Scientist: The target is a DUF4174 domain-containing protein from Rhodobacterales, with this sequence: MKPILTAVFAGLFALPLTAQEAADTIATVPGPSIFIDGTDVELKQFLWKNRPLIVFADSPDDPRFVQQMELLTKRADELAQRDVVVLTDTDPDARGPLRQRLHPRGFMLVLMVKDGTIYLRKPLPWDVREISRTIDKLPMRQQEIRERRAAPGADKTTGPS

The starting design is a 63-residue minibinder: MTLLEATIAEYREFGKSEGTIRALIQEMAYYGRREDPPPYTEEERERMAQAAELWEALKRADQ

In silico complex, binder last:
Amino acid sequence: MKPILTAVFAGLFALPLTAQEAADTIATVPGPSIFIDGTDVELKQFLWKNRPLIVFADSPDDPRFVQQMELLTKRADELAQRDVVVLTDTDPDARGPLRQRLHPRGFMLVLMVKDGTIYLRKPLPWDVREISRTIDKLPMRQQEIRERRAAPGADKTTGPS
Amino acid sequence: MTLLEATIAEYREFGKSEGTIRALIQEMAYYGRREDPPPYTEEERERMAQAAELWEALKRADQ
């Protein structure tokens, strides 16, 4: 579903803005999607909020890209719990900002932490359970889990340890 | 102002707790000491080294 709403400019007509603005959020899709086309994306929007997991390949048909996306899609909720966003770039000819920064060759998986630092670079697909385990060892992740336990609505069933 | 101090200041402006800032310093100190790290820029390595020094000082202050 791709509801492109351009109602932002209707505000000059004295309409209540809240009803129209509420209609254009991606939150209207079933469950939030963490998968974003990364071919023309700047990392600054994710700083301090998310852990970018960037998936590079030379084409969308690369078997390693297909395998990686199947693994990520199957356990996307675990990635979302860890503030992961998945950025895909299968168009090397576009020479997008992520490629200019990270210089991948062929298939490459890159995990970044919230301060924009590269944490891992892997030339092969990686299982979400391994990704999650690696993130769970990070001091900032452990602090996030502690703060979640102290806040109303903490989810004990996720078993942070 | 060091690169690390600028990073921490930006993080505080994002509204993170002091406990989370302490965890950030600990995490950055780790990146600079990893076995077989990703290739970091000179600026990233300097920030990590500054974090390592600060983290050791923070641990001593907690004694």

Colleague: All structures and effects here come from computing and comparing models of the interface, not from measurement.

Scientist: Could replacing R with A at binder position 34 weaken the predicted interaction with the target?

Colleague: Unlikely; it is expected to stay similar. Loop residue R34 lies against the target's Y119 and hydrogen-bonds to its backbone, whereas alanine makes no lasting contact. New contacts may compensate: binder Y31 hydrogen-bonds to target D115, and binder P38 meets target R121. The starting design remains the template, the best so far and the basis for the next candidate.

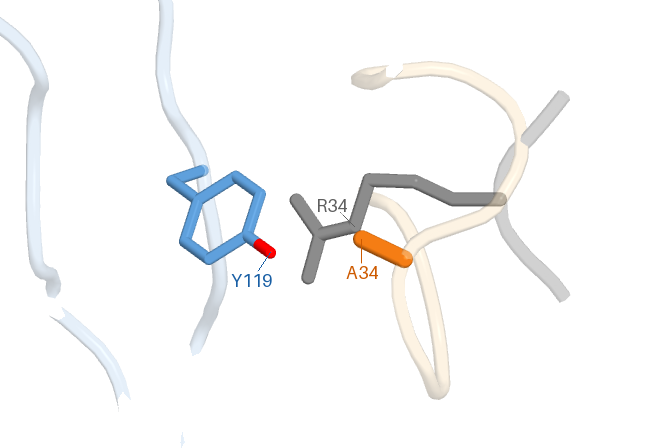
R to A at position 34 beside target Y119, with the old binder laid onto the new pose, the old side chain gray, the new one orange and target residues blue. Each close-up shows one of several predicted models, with close polar atoms joined by dashes; only those that persist from model to model count as bonds in the text.

Scientist: Were the binder to carry R to Y at position 47, how would it fare?

Colleague: Far worse than the template, by prediction. R47, in the third helix, only grazes the target's D115 and T117, yet with tyrosine the binder cannot be placed reliably. Such light contacts don't explain so large a loss.

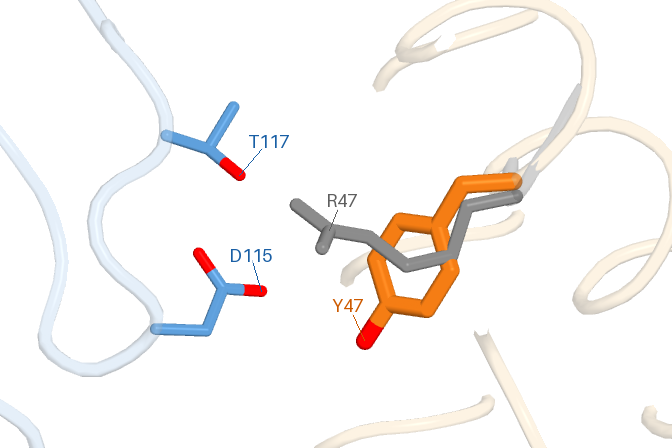
R to Y at position 47 with target D115 and T117, the candidate laid onto the template's pose.

Scientist: Would you expect Q to E at position 26 to help the binder engage?

Colleague: No, predicted engagement seems unaffected, so Q26 stays. Both side chains rest on the target's P139 from the second helix. They are similar in size, and this contact appears indifferent to the added charge.

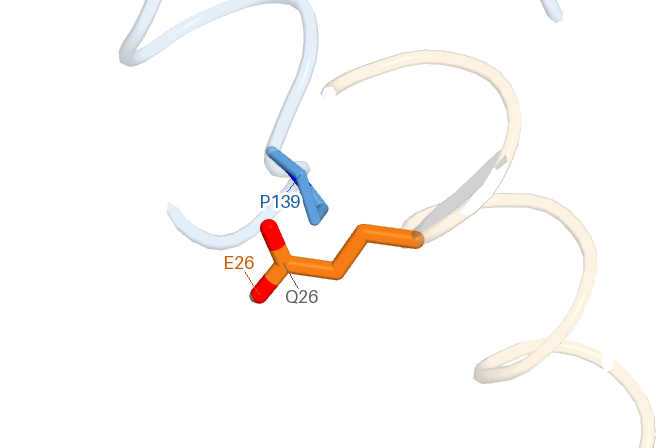
Q to E at position 26 with target P139, the old binder laid onto the new pose.

Scientist: Is predicted binding gained or reduced with E to A at position 27?

Colleague: Greatly reduced in the model. E27, in the second helix, lies against the target's L138, P139 and M140 and hydrogen-bonds to the M140 backbone. Alanine has neither the reach nor an oxygen on its side chain to accept that bond, which may be why the candidate has no dependable placement.

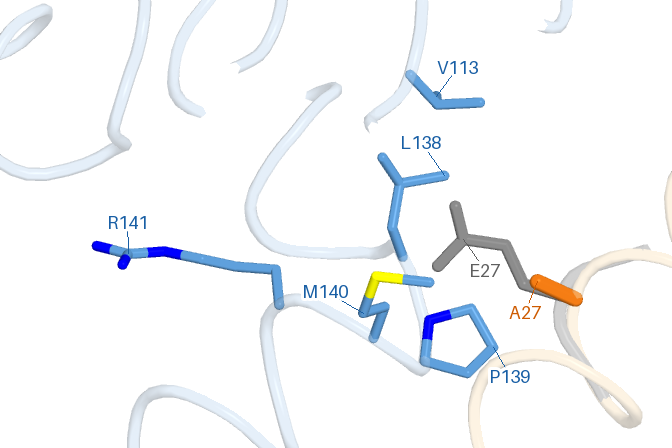
E to A at position 27 with target V113, L138, P139, M140 and R141.

Scientist: True or false: E to R at position 27 would boost the modelled affinity.

Colleague: False; predicted affinity drops sharply, and again the binder's placement is uncertain. Arginine is long, but it reverses the charge and cannot accept a backbone hydrogen bond as glutamate can. Length alone apparently isn't enough, and the template keeps E27.

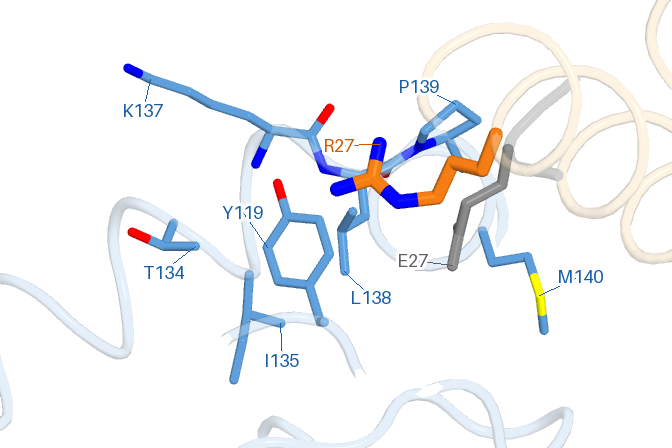
E to R at position 27 with target residues including L138, P139 and M140, the candidate laid onto the template's pose.

Scientist: Good or bad for predicted binding: L to Y at position 24?

Colleague: Good, in the model, and this becomes the template. L24, in the second helix, touches the target's W48, D115 and M140. Tyrosine gives up W48 but keeps the others and hydrogen-bonds to D115, so its hydroxyl plausibly suits an acidic neighbour that leucine can only lean on. Elsewhere, binder K16 bonds to the W48 backbone while nearing the like charge of target K114. Binder E44 meets target T117, and binder Y40 loses its bond to the backbone of target I118.

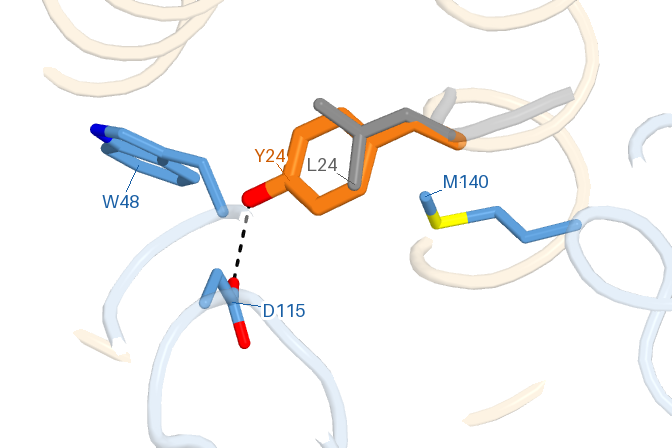
L to Y at position 24 with target W48, D115 and M140.

Scientist: Could A to T at position 23 weaken the modelled interaction?

Colleague: Yes, it is predicted to, so alanine stays. Either residue sits in the second helix against the target's P139, M140 and Q143. With threonine, binder T20 also touches M140, while binder K16 loses its bond to target W48 and moves away from target K114. The branched side chain may nudge the binder out of its seat.

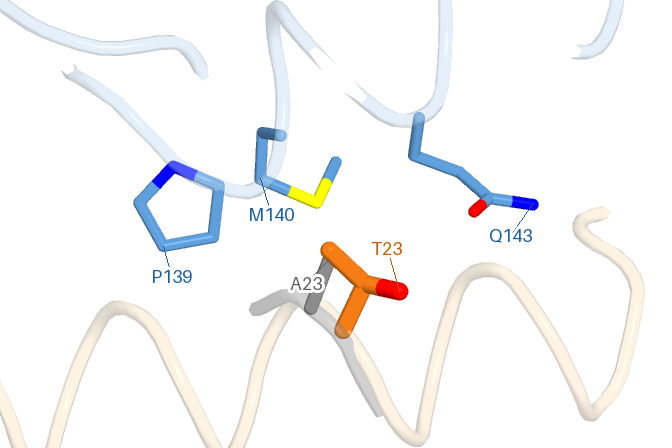
A to T at position 23 with target P139, M140 and Q143.

Scientist: How would a binder with E to D at position 27 fare against the template?

Colleague: Likely worse. Aspartate keeps the backbone bond to target M140 and still touches P139, but no longer reaches L138, and binder A23 loses target Q143. Alongside the alanine and arginine candidates, this suggests the position needs both a hydrogen-bond acceptor and glutamate's length.

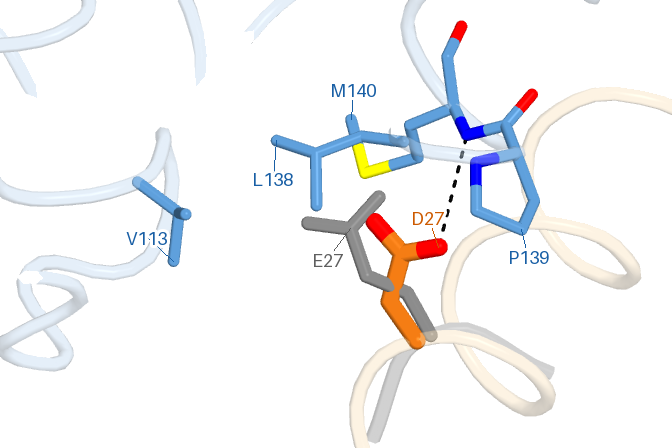
E to D at position 27 with target V113, L138, P139 and M140.

Scientist: Would you expect Y to M at position 11 to help?

Colleague: Yes, it is predicted to help, and M11 joins Y24 in the template. In the first helix, Y11 touches the target's W48 and M140, while methionine touches only W48. Binder Y24 now reaches W48 too, though binder E44 leaves target T117. A slimmer, flexible side chain may let the binder close more snugly around the tryptophan.

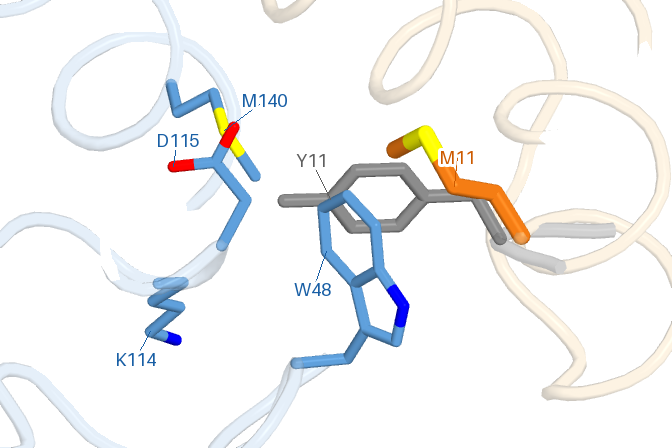
Y to M at position 11 with target W48, K114, D115 and M140.

Scientist: Is modelled binding gained or reduced with Q to I at position 26?

Colleague: Neither; the prediction is about the same, and the template stands. Isoleucine rests on target P139 just as glutamine does. With polar, acidic and hydrophobic residues all managing that contact, the position looks permissive.

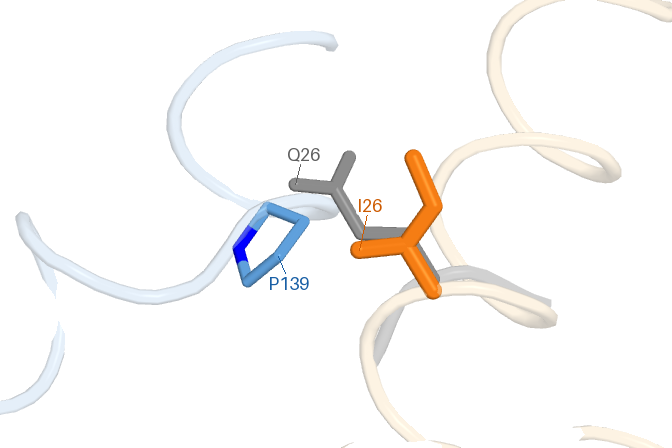
Q to I at position 26 with target P139.

Scientist: True or false: K to M at position 16 would raise the predicted affinity.

Colleague: False; computed affinity stays level, so K16 remains. This loop lysine lies on target W48 and bonds to its backbone, but sits near the positive charge of target K114. Methionine keeps the packing and sheds both the bond and the repulsion, changes that may cancel.

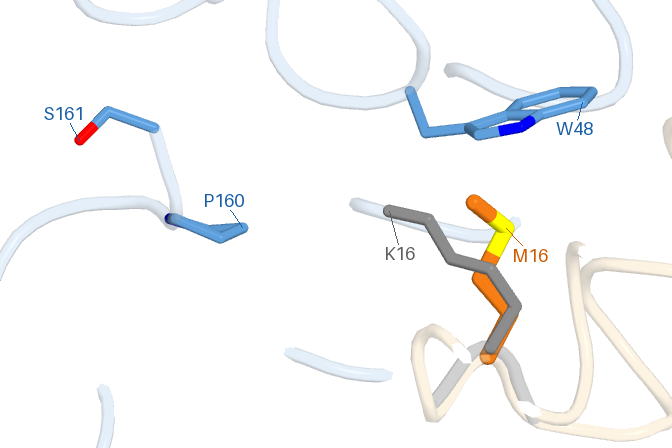
K to M at position 16 with target W48, P160 and S161.

Scientist: Is Y to M at position 31 good or bad for modelled binding?

Colleague: Good, by prediction, so the template takes on M31. From the second helix, both residues cover the target's V113, T117 and Y119, and with methionine, binder E44 regains T117. A flexible hydrophobic chain may fit this patch better than a rigid ring, though the nearly identical contacts leave the reason open.

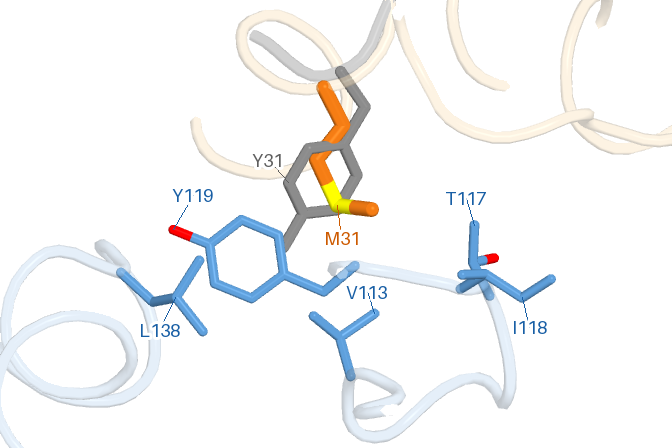
Y to M at position 31 with target V113, T117, I118, Y119 and L138.

Scientist: Could F to M at position 14 weaken the predicted interaction?

Colleague: Unlikely; it is expected to stay similar, and F14 is kept. In the first helix, phenylalanine spans the target's W48 and K49. Methionine holds only W48, and binder K16 stops resting on that tryptophan, apparently at little cost.

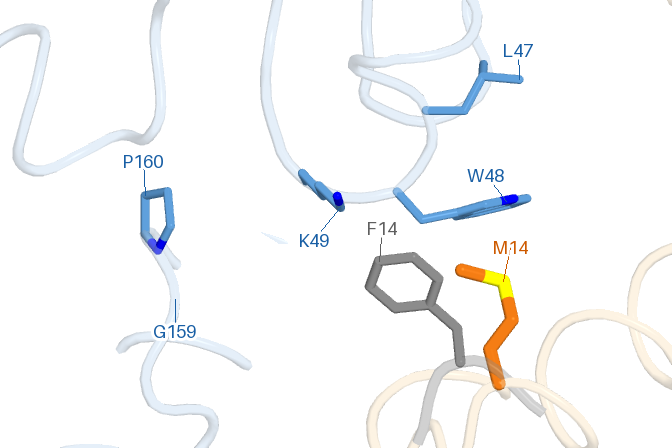
F to M at position 14 with target residues including L47, W48 and K49.

Scientist: And were the binder to carry F to Q at position 14?

Colleague: Likely on par with the template, which is unchanged. Glutamine also keeps target W48 without K49, and binder K16 again loses its packing on W48. A side chain long enough to reach the tryptophan seems sufficient, even a polar one.

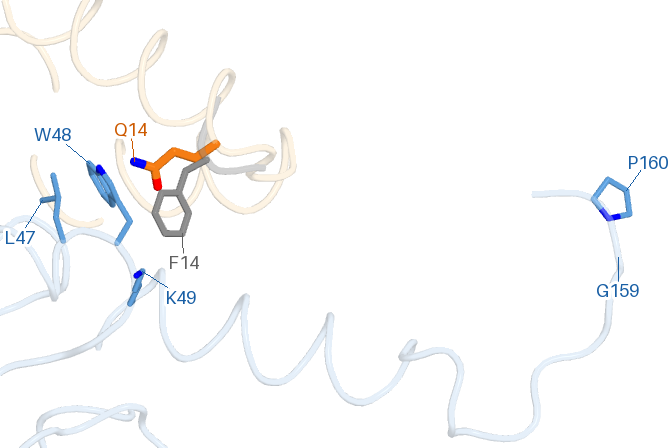
F to Q at position 14 with target residues including L47, W48 and K49.

Scientist: Would you expect A to L at position 23 to aid engagement?

Colleague: No, it is predicted to hinder it severely. Alanine nestles against target P139, M140 and Q143, while leucine touches only Q143. Binder S17 and T20 lose their hydrogen bonds to target E147, although binder Y30 gains contact with target Y119. As with threonine, extra bulk probably disturbs a close fit, and the larger residue costs more.

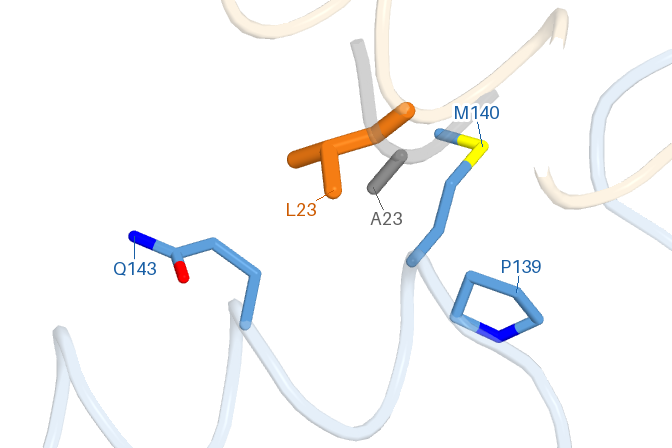
A to L at position 23 with target P139, M140 and Q143.

Scientist: With P to V at position 38, is predicted binding gained or reduced?

Colleague: Reduced in the model, so P38 stays. Both residues touch target I118, and with valine, binder Y40 even recovers its bond to the I118 backbone. The contacts don't account for the loss; perhaps proline's ring helps hold this binder loop in shape.

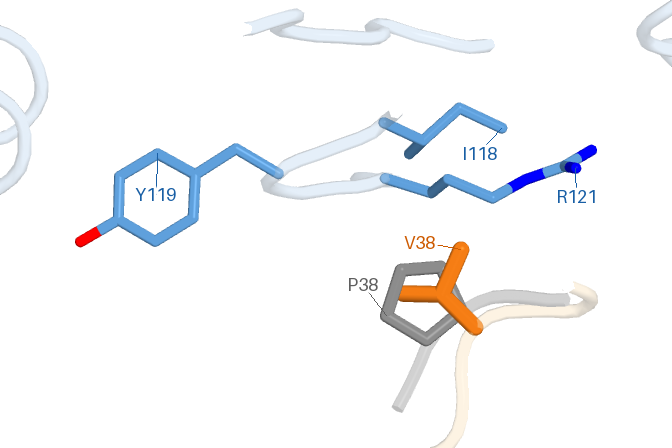
P to V at position 38 with target I118, Y119 and R121.

Scientist: True or false: R to E at position 47 would boost the computed affinity.

Colleague: False; predicted affinity goes down. Where arginine just brushes target D115, glutamate puts a like charge beside it. Binder F14 and E44 lose target K49 and T117 respectively, while binder Y30 meets target Y119 and binder Y40 bonds to the backbone of target I118. Both tyrosine and glutamate remove a positive charge near D115, so that charge may matter. R47 stays.

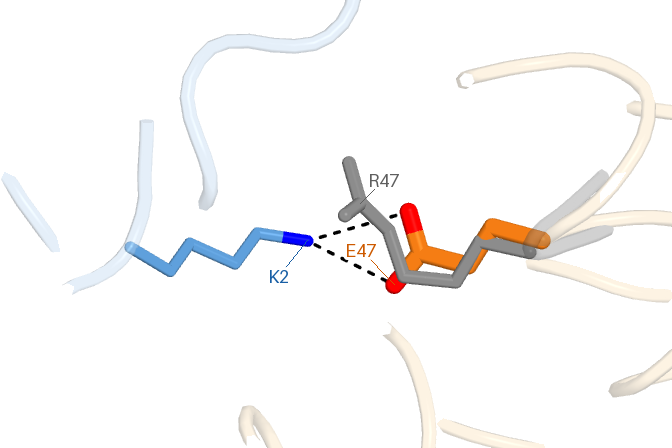
R to E at position 47 with target K2, the old binder laid onto the new pose.

Scientist: Good or bad for predicted binding: R to F at position 34?

Colleague: Neither, in the model, so the template keeps R34. Phenylalanine still lies against target Y119 but cannot make arginine's bond to its backbone. Since alanine is tolerated too, that bond appears dispensable.

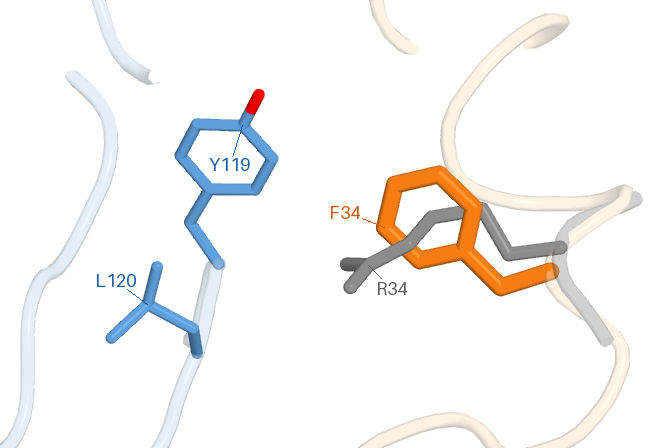
R to F at position 34 with target Y119 and L120.

Scientist: Which design is best overall?

Colleague: The one with L to Y at position 24, Y to M at position 11 and Y to M at position 31. It is predicted to bind far better than the start, with a confidently modelled interface. Its sequence is: MTLLEATIAEMREFGKSEGTIRAYIQEMAYMGRREDPPPYTEEERERMAQAAELWEALKRADQ

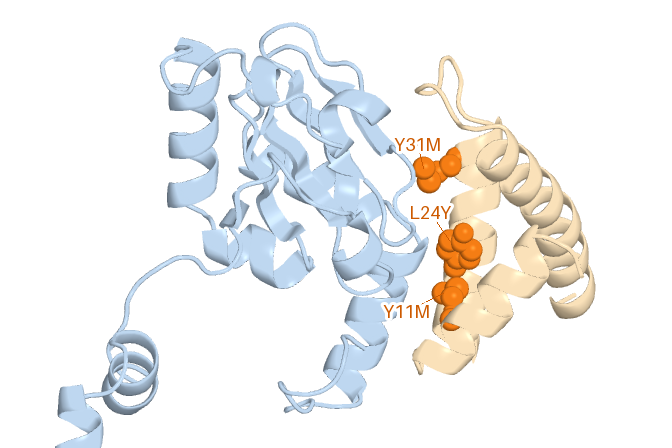
The whole final complex, with the target pale blue, the binder pale orange and the side chains that differ from the start as orange spheres.

Scientist: What does this target want from a binder?

Colleague: The predictions favor surrounding target W48 with binder T7, M11, F14, K16 and Y24, with a flexible hydrophobic chain at 11 and a tyrosine at 24 that also hydrogen-bonds to target D115. Against the target's P139 and M140, they favor a tiny residue at 23 and glutamate at 27, which bonds to the M140 backbone while reaching L138. Methionine at 31 suits the target's V113, T117 and Y119 patch, and proline at 38 and arginine at 47 are worth keeping. Binder S17 and T20 bond to target E147, and binder E44 forms a salt bridge with target R101, though no candidate replaces them.

Binder positions 14, 16, 26 and 34 tolerate the replacements tried. The predictions disfavor added bulk at 23, a shorter or positive side chain at 27, valine at 38, and tyrosine or glutamate at 47.